Client: The target is the UPF0102 protein HMPREF9071_1484 from Flavobacteriales: MAEHNDFGKESEEEAVLYLENLGYEILVRNFYWQSAEIDIIAKYNNILIIVEVKSRRSAYYGEPYSFVNPQKMKLLAKATNHYININNLDMEVRFDIISIIKNNTEHHLEHIEDAFYPF

The starting design is a 69-residue minibinder: DERERELKEKFARFYERAEELYAAKDLEAFRRLFEEESYQFIDVKLRDPEDREKYNELLRIFKRILREQ

Modelled complex:
């Protein structure tokens, strides 16, 4: 089993377990549409929760979160609208970030509810 | 550190500008500013409770503007 190639996958699984433990219903993992990927789509209290998971092995680099820039936001909005349309959903949408830092000295998960709004 | 201080200063200027636009009722300019620049500041939500509250205030306004248009 390729231990190091699984880090992103392990982080996503940790995020899923975290959300399920809080009572979220996991609807889809790794939803892809036209060059956009949504890591986790969940439902909680009749709100559609779009979750992006950021995983890091190193805490050496303290750069701001920039993986959710305007271009990325437009892609997320497009993929989210597609998911809503093909499932005929009529519900509020919230965009969350789960950040996981895991290395030899630390392991913690941060959940930023309602982190941004790409529409 | 110096990068964190620079981020906080940049966020403070962003927040001030956004408040000025909203107070002036220039909602379209507020919407564009937030849409184009807010992504740089998601990290402040993790670092500083006061900045987190300010960010969330602007986000609530942004969502209201989008809903009412």
């Amino acid at each position: 089993m390729a231990e190091h190639n699984d880090f992103g996958k392990e982080s996503e699984e940790e995020a899923v377990l975290y959300l399920e433990n809080l009572g979220y219903e996991i609807l889809v993992r790794n939803f892809y549409w036209q060059s956009a990927e949504i890591d986790i789509i969940a439902k909680y209290n009749n709100i559609l929760i779009i979750v992006e998971v950021k995983s890091r092995r190193s805490a050496y680099y303290g750069e701001p979160y920039s993986f959710v820039n305007p271009q990325k936001m437009k892609l997320l909005a497009k993929a989210t609208n597609h998911y809503i349309n093909i499932n005929n959903l009529d519900m509020e949408v919230r965009f969350d970030i789960i950040s996981i830092i895991k290395n030899n000295t630390e392991h913690h998960l941060e959940h930023i509810e309602d982190a941004f709004y790409p529409f | 550190d110096e990068r964190e201080r620079e981020l906080k200063e940049k966020f403070a200027r962003f927040y001030e500008r956004a408040e000025e636009l909203y107070a002036a009722k220039d909602l379209e300019a507020f919407r564009r500013l937030f849409e184009e620049e807010s992504y740089q500041f998601i990290d402040v939500k993790l670092r500083d409770p006061e900045d987190r509250e300010k960010y969330n205030e602007l986000l609530r306004i942004f969502k209201r503007i989008l809903r009412e248009q």

Where do they meet?

Consultant: Binder helices 2 and 3 lie against a site made mostly of target loops, P64 to N69 and E113 to F119, along with helical P70 and M73 and strand residues I97, E110 and I112. All structures and binding changes here are computed predictions, not observations.

Client: Binder Y55, in helix 3, hydrogen-bonds to the backbone of target A115. Tell me whether Y55W affects binding.

Consultant: It seems to: predicted binding weakens. Tryptophan loses that bond and only grazes target D114, A115 and F116. Its larger ring probably fits poorly against this loop.

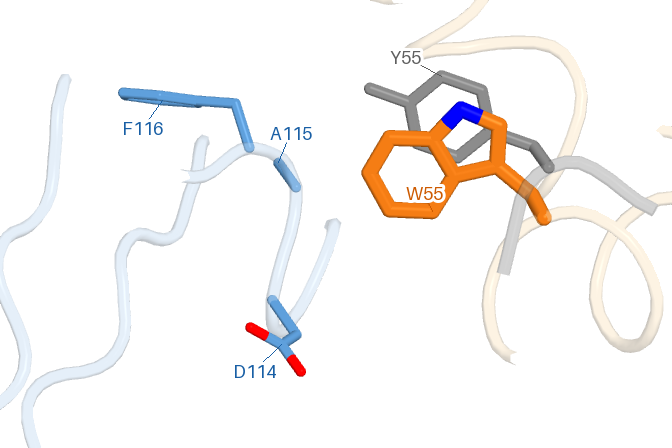
Y55W beside target D114, A115 and F116, with the old side chain gray, the new one orange and target residues blue. These views use one predicted model apiece and draw its polar contacts as dashes; the text follows the consensus of the predictions, so the two can differ.

Client: Binder E36, in helix 2, has no stable target contact. How would binding shift with E36M?

Consultant: It would probably strengthen. Methionine makes no lasting contact either, so the contacts don't explain the gain. E36M joins the working design, the best so far, on which each new variant builds.

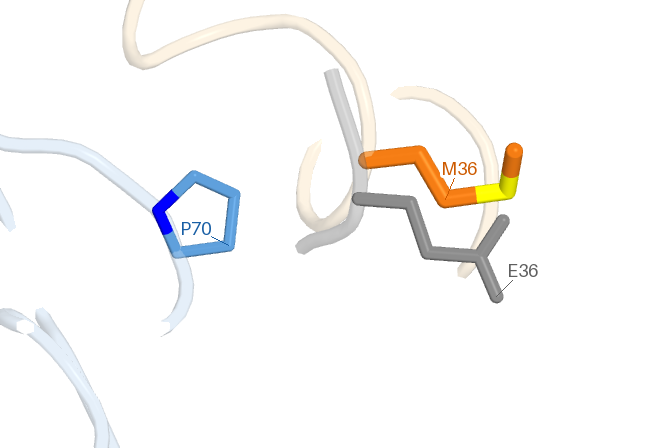
E36M shown with target P70.

Client: Binder R47, also in helix 2, lacks a regular partner too. Would the R47F variant lose grip?

Consultant: Yes, its predicted grip loosens. Phenylalanine finds nothing to hold, and removing a positive charge may be unfavorable near a site with several acidic residues.

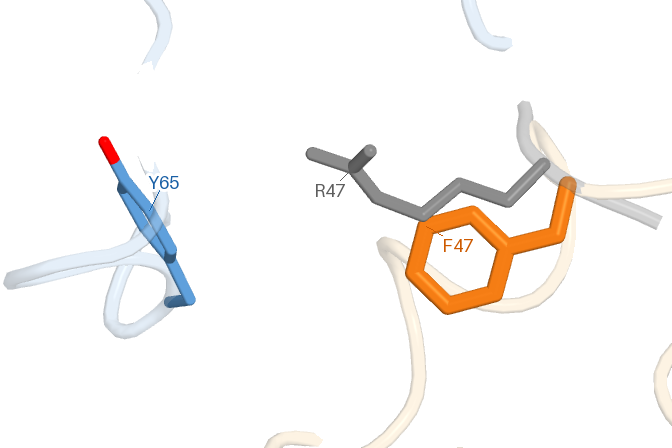
R47F shown with target Y65.

Client: Binder R3, in helix 1, just brushes target E63 and P64. Does R3E do anything at all?

Consultant: Yes, it greatly weakens predicted binding. Glutamate merely skims target Y61. Binder Y39 picks up target V68 and binder I42 target Y65, while binder D43 loses target F67. Repulsion from target E63 is a plausible cause.

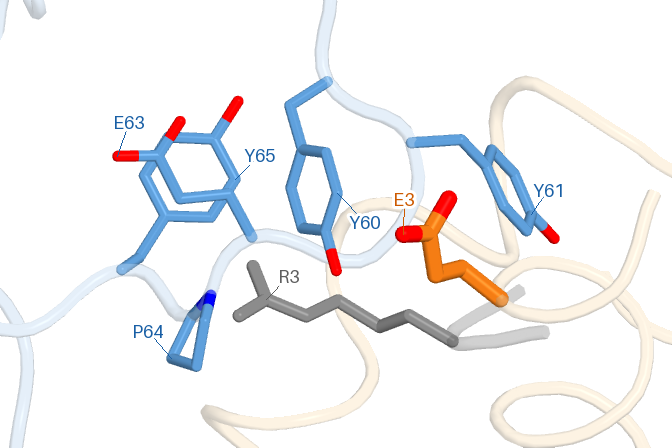
R3E with target Y60, Y61, E63, P64 and Y65.

Client: Binder K63, in helix 3, forms a salt bridge with target D114 and rests on target Y117. In what direction, if any, would K63M move binding?

Consultant: Sharply downward, in the prediction. No reliable pose emerges, so the new contacts are unknown. Methionine cannot form the salt bridge, which suggests that charge pair matters.

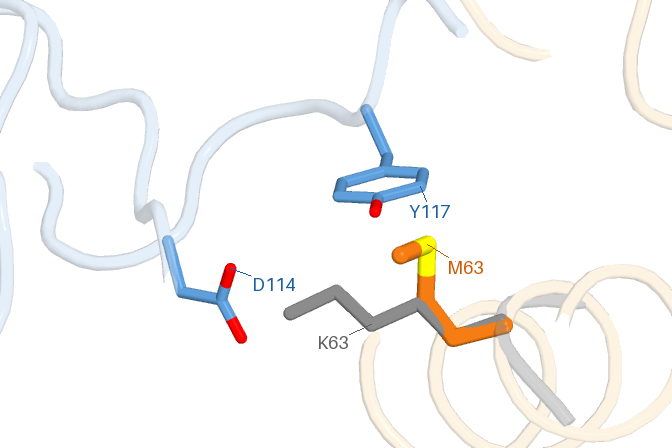
K63M laid onto the working design's pose, with target D114 and Y117.

Client: Back to binder R47, with no firm contact. Tell me whether R47E affects binding.

Consultant: It seems to: modelled binding weakens greatly. Glutamate has no stable contact either. Reversing the charge costs more than removing it, which points to repulsion from the target's acidic groups.

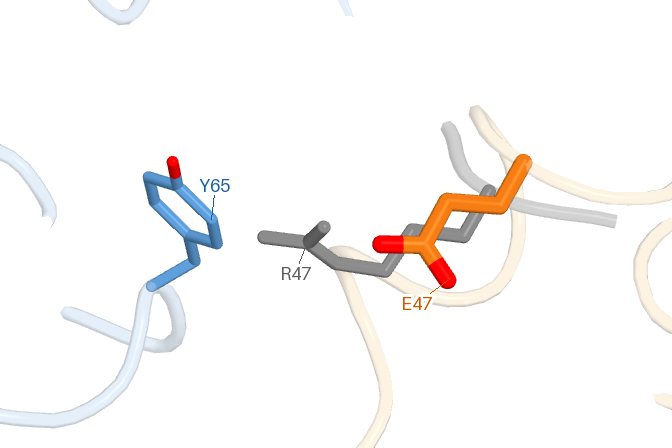
R47E shown with target Y65.

Client: How would binding shift if that same arginine became methionine, R47M?

Consultant: It would likely weaken. The pose moves, and methionine meets target Y61. Binder I42 gains target Y65, and binder D43 trades target F67 for Y61 and a hydrogen bond to the G62 backbone. Apparently these don't make up for the missing charge, and R47 stays.

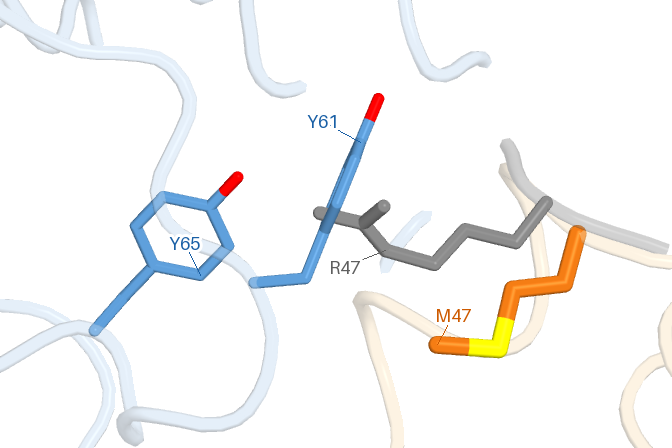
R47M with target Y61 and Y65.

Client: Binder L46, in helix 2, sits against target E110 and I112. Would L46I lose grip?

Consultant: Yes, its grip is expected to loosen. Isoleucine keeps target I112 but not E110, and binder D43 loses target F67. Branching nearer the backbone may fit less well in these surroundings.

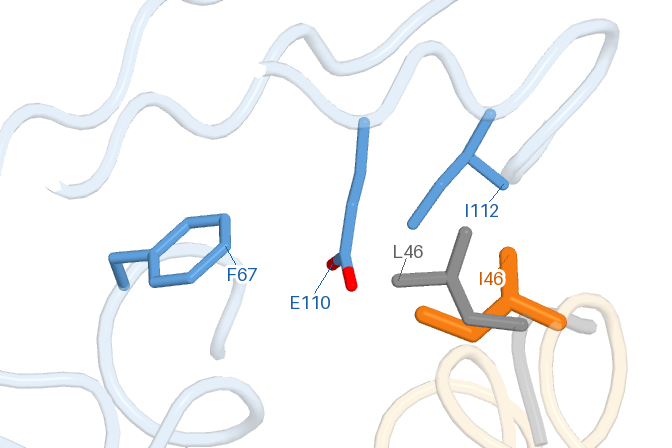
L46I with target F67, E110 and I112.

Client: Binder S38, in helix 2, doesn't consistently reach the target. Does S38Q do anything?

Consultant: Yes, it strengthens predicted binding. Glutamine lies against target M73 and F116 and hydrogen-bonds to the Y117 backbone, while binder Y39 gains target M73. The longer side chain probably spans a gap that serine cannot. The working design becomes E36M/S38Q.

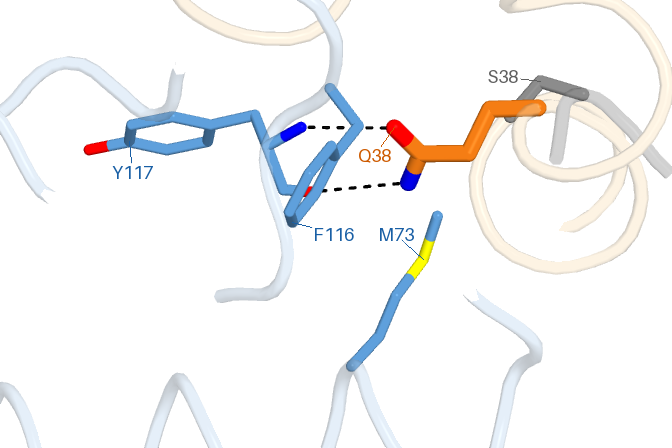
S38Q with target M73, F116 and Y117.

Client: Next door, binder Y39 now touches target P70 and M73. Which way, if any, would Y39Q move binding?

Consultant: Downward, as modelled. Glutamine keeps target P70 and swaps M73 for Y65, while binder R3 gains a hydrogen bond to the backbone of target G62. A broad ring probably covers the nonpolar proline and methionine better.

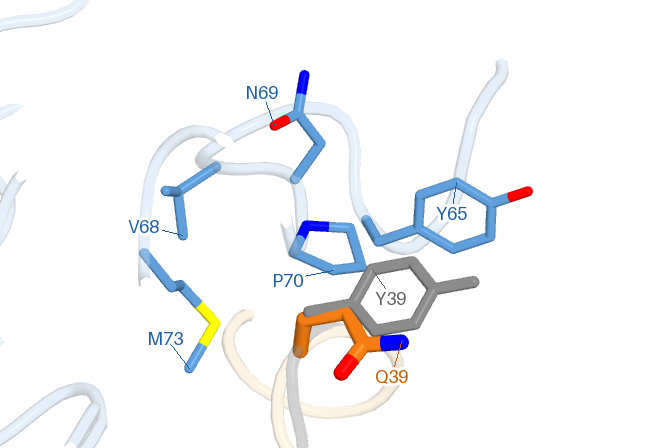
Y39Q with target Y65, V68, N69, P70 and M73.

Client: Binder I42, in helix 2, nestles among target F67, I97, I112, A115 and F116. Tell me whether I42F affects binding.

Consultant: It seems to: computed binding weakens. Phenylalanine adds target S66 and V68 but loses F116. The ring may be too bulky to seat well in this hydrophobic pocket, despite its wider reach.

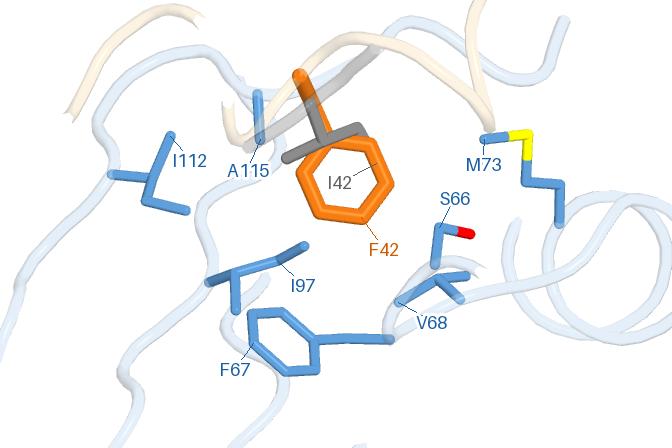
I42F with target S66, F67, V68, M73, I97, I112 and A115.

Client: Binder Y55 still bonds to the backbone of target A115. How would binding shift with Y55F?

Consultant: It would probably not shift. Phenylalanine loses the bond and only brushes target A115. The hydroxyl therefore looks dispensable, suggesting that tryptophan's problem is size or shape. Y55 stays.

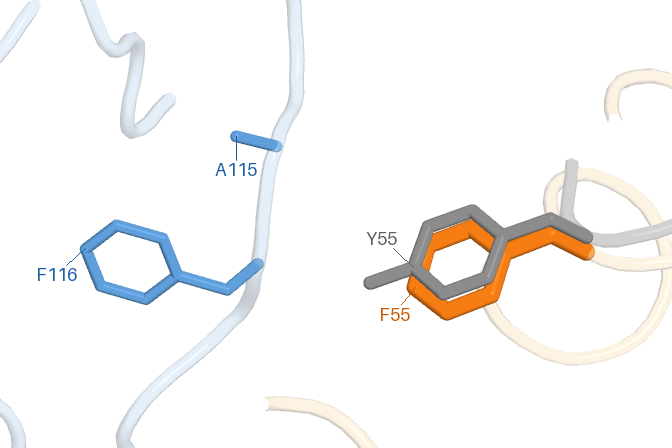
Y55F with target A115 and F116.

Client: Binder D43, in helix 2, leans on target F67. Would D43E lose grip?

Consultant: No, its predicted grip tightens. Glutamate keeps that contact, and binder Y55 now also packs against target A115. The extra methylene may let the side chain lie more comfortably along the ring. The working design takes on D43E.

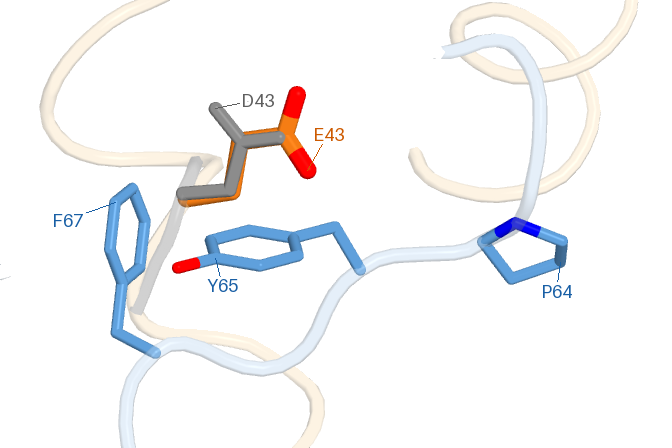
D43E with target P64, Y65 and F67.

Client: With binder E43 against target F67, does E43R do anything?

Consultant: Not really, it's predicted to be neutral. Arginine also rests on target F67, and binder L7 gains target Y65. Opposite charges do equally well, so length probably matters more here. E43 stays.

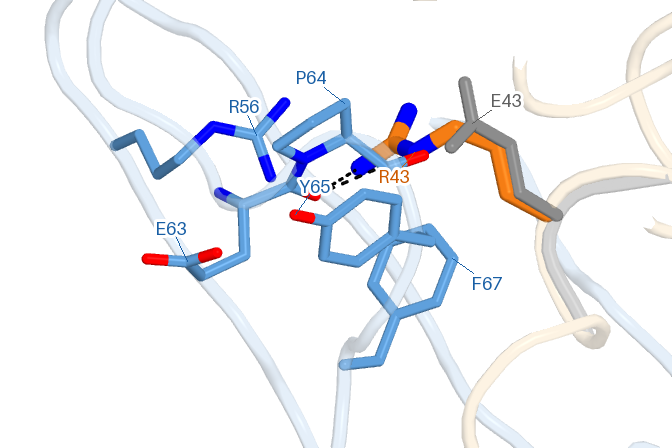
E43R with target R56, E63, P64, Y65 and F67.

Client: Binder L66, in helix 3, contacts target Y117. In what direction, if any, would L66Y move binding?

Consultant: Downward, by prediction. Tyrosine keeps target Y117 and adds F119. Elsewhere, binder I42 and E43 lose target F67, and binder Y55 loses its packing against target A115. Binder Y39 gains target N69, and binder E43 and L46 gain target Y65. The larger ring may nudge helix 2 into a poorer fit.

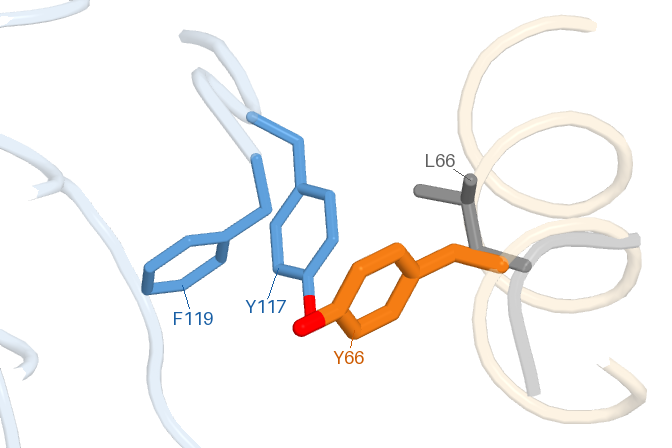
L66Y with target Y117 and F119.

Client: Binder R3 now rests on target P64. Tell me whether R3A affects binding.

Consultant: It doesn't appear to in the prediction. Alanine gives up the contact, so the R3E penalty probably comes from adding negative charge rather than losing arginine. R3 stays.

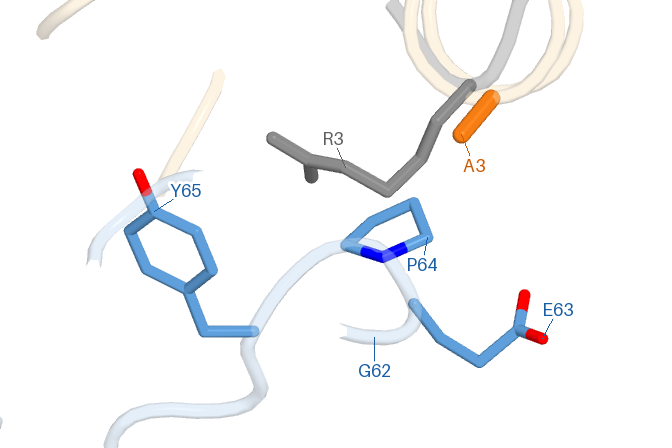
R3A with target G62, E63, P64 and Y65.

Client: Binder L46 now touches target F67 as well as E110 and I112. How would binding shift with L46I in this working design?

Consultant: It would probably not shift. Isoleucine loses target F67 but this time holds both E110 and I112, and binder R47 gains target Y61. The mutation's cost seems to depend on the surrounding residues. L46 stays.

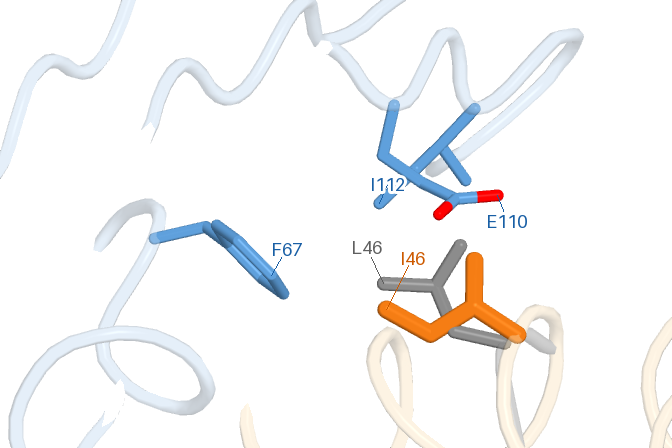
L46I with target F67, E110 and I112.

Client: Binder F62, in helix 3, lies against target Y117. Does F62Y do anything?

Consultant: Not really, modelled binding is about the same. Tyrosine keeps that contact and hydrogen-bonds to the backbone of target F119, which may only repay the cost of taking its hydroxyl out of water. F62 stays.

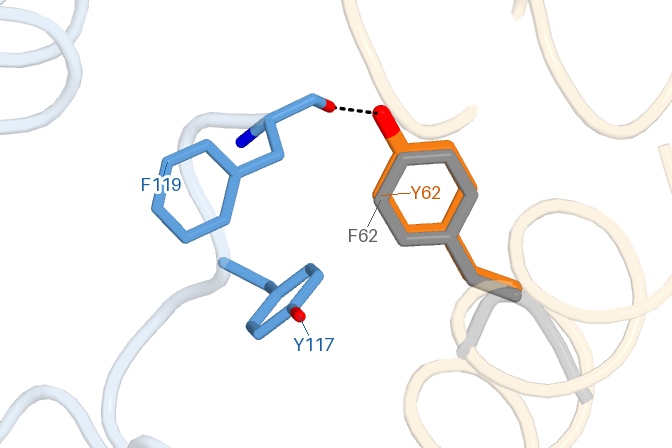
F62Y with target Y117 and F119.

Client: Which design comes out best?

Consultant: E36M/S38Q/D43E, predicted to bind far better than the start, with a confidently modelled interface: DERERELKEKFARFYERAEELYAAKDLEAFRRLFEMEQYQFIEVKLRDPEDREKYNELLRIFKRILREQ

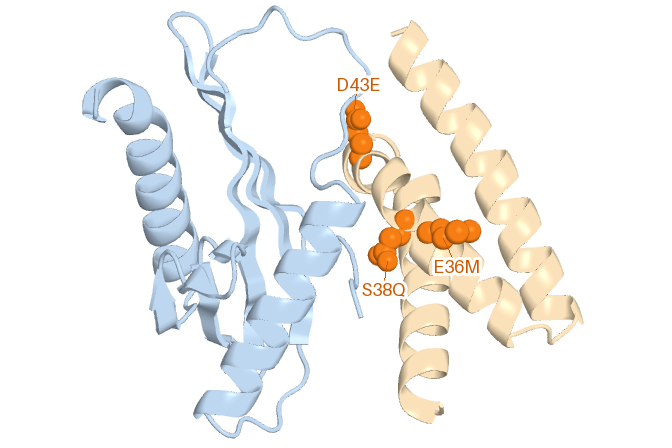
The final complex, with the target pale blue, the binder pale orange and the E36M/S38Q/D43E side chains as orange spheres.

Client: What does this target want from a binder?

Consultant: On helix 2, the predictions favor aliphatic I42 and L46 against the hydrophobic patch around target F67 and I112, and aromatic Y39 over target P70 and M73. They favor reach too: glutamine at binder position 38 to meet the backbone of target Y117, and a side chain longer than aspartate, of either charge, at binder position 43. Binder M36 helps for unclear reasons. Binder K45 bonds to the backbone of target E113 and D114, though no variant tests it.

Positive charge is favored at binder K63 and R47, which in the final design pair with target D114 and E110 respectively. On helix 3, tyrosine and phenylalanine serve equally at positions 55 and 62, and L66 helps cover target Y117.

On the binder, the predictions argue against glutamate at 3 or 47, losing the charge at 47 or 63, replacing the ring at 39 with glutamine, and bulkier aromatics at 42, 55 or 66. Isoleucine at 46 is neutral at best, and added contacts alone don't ensure stronger predicted binding.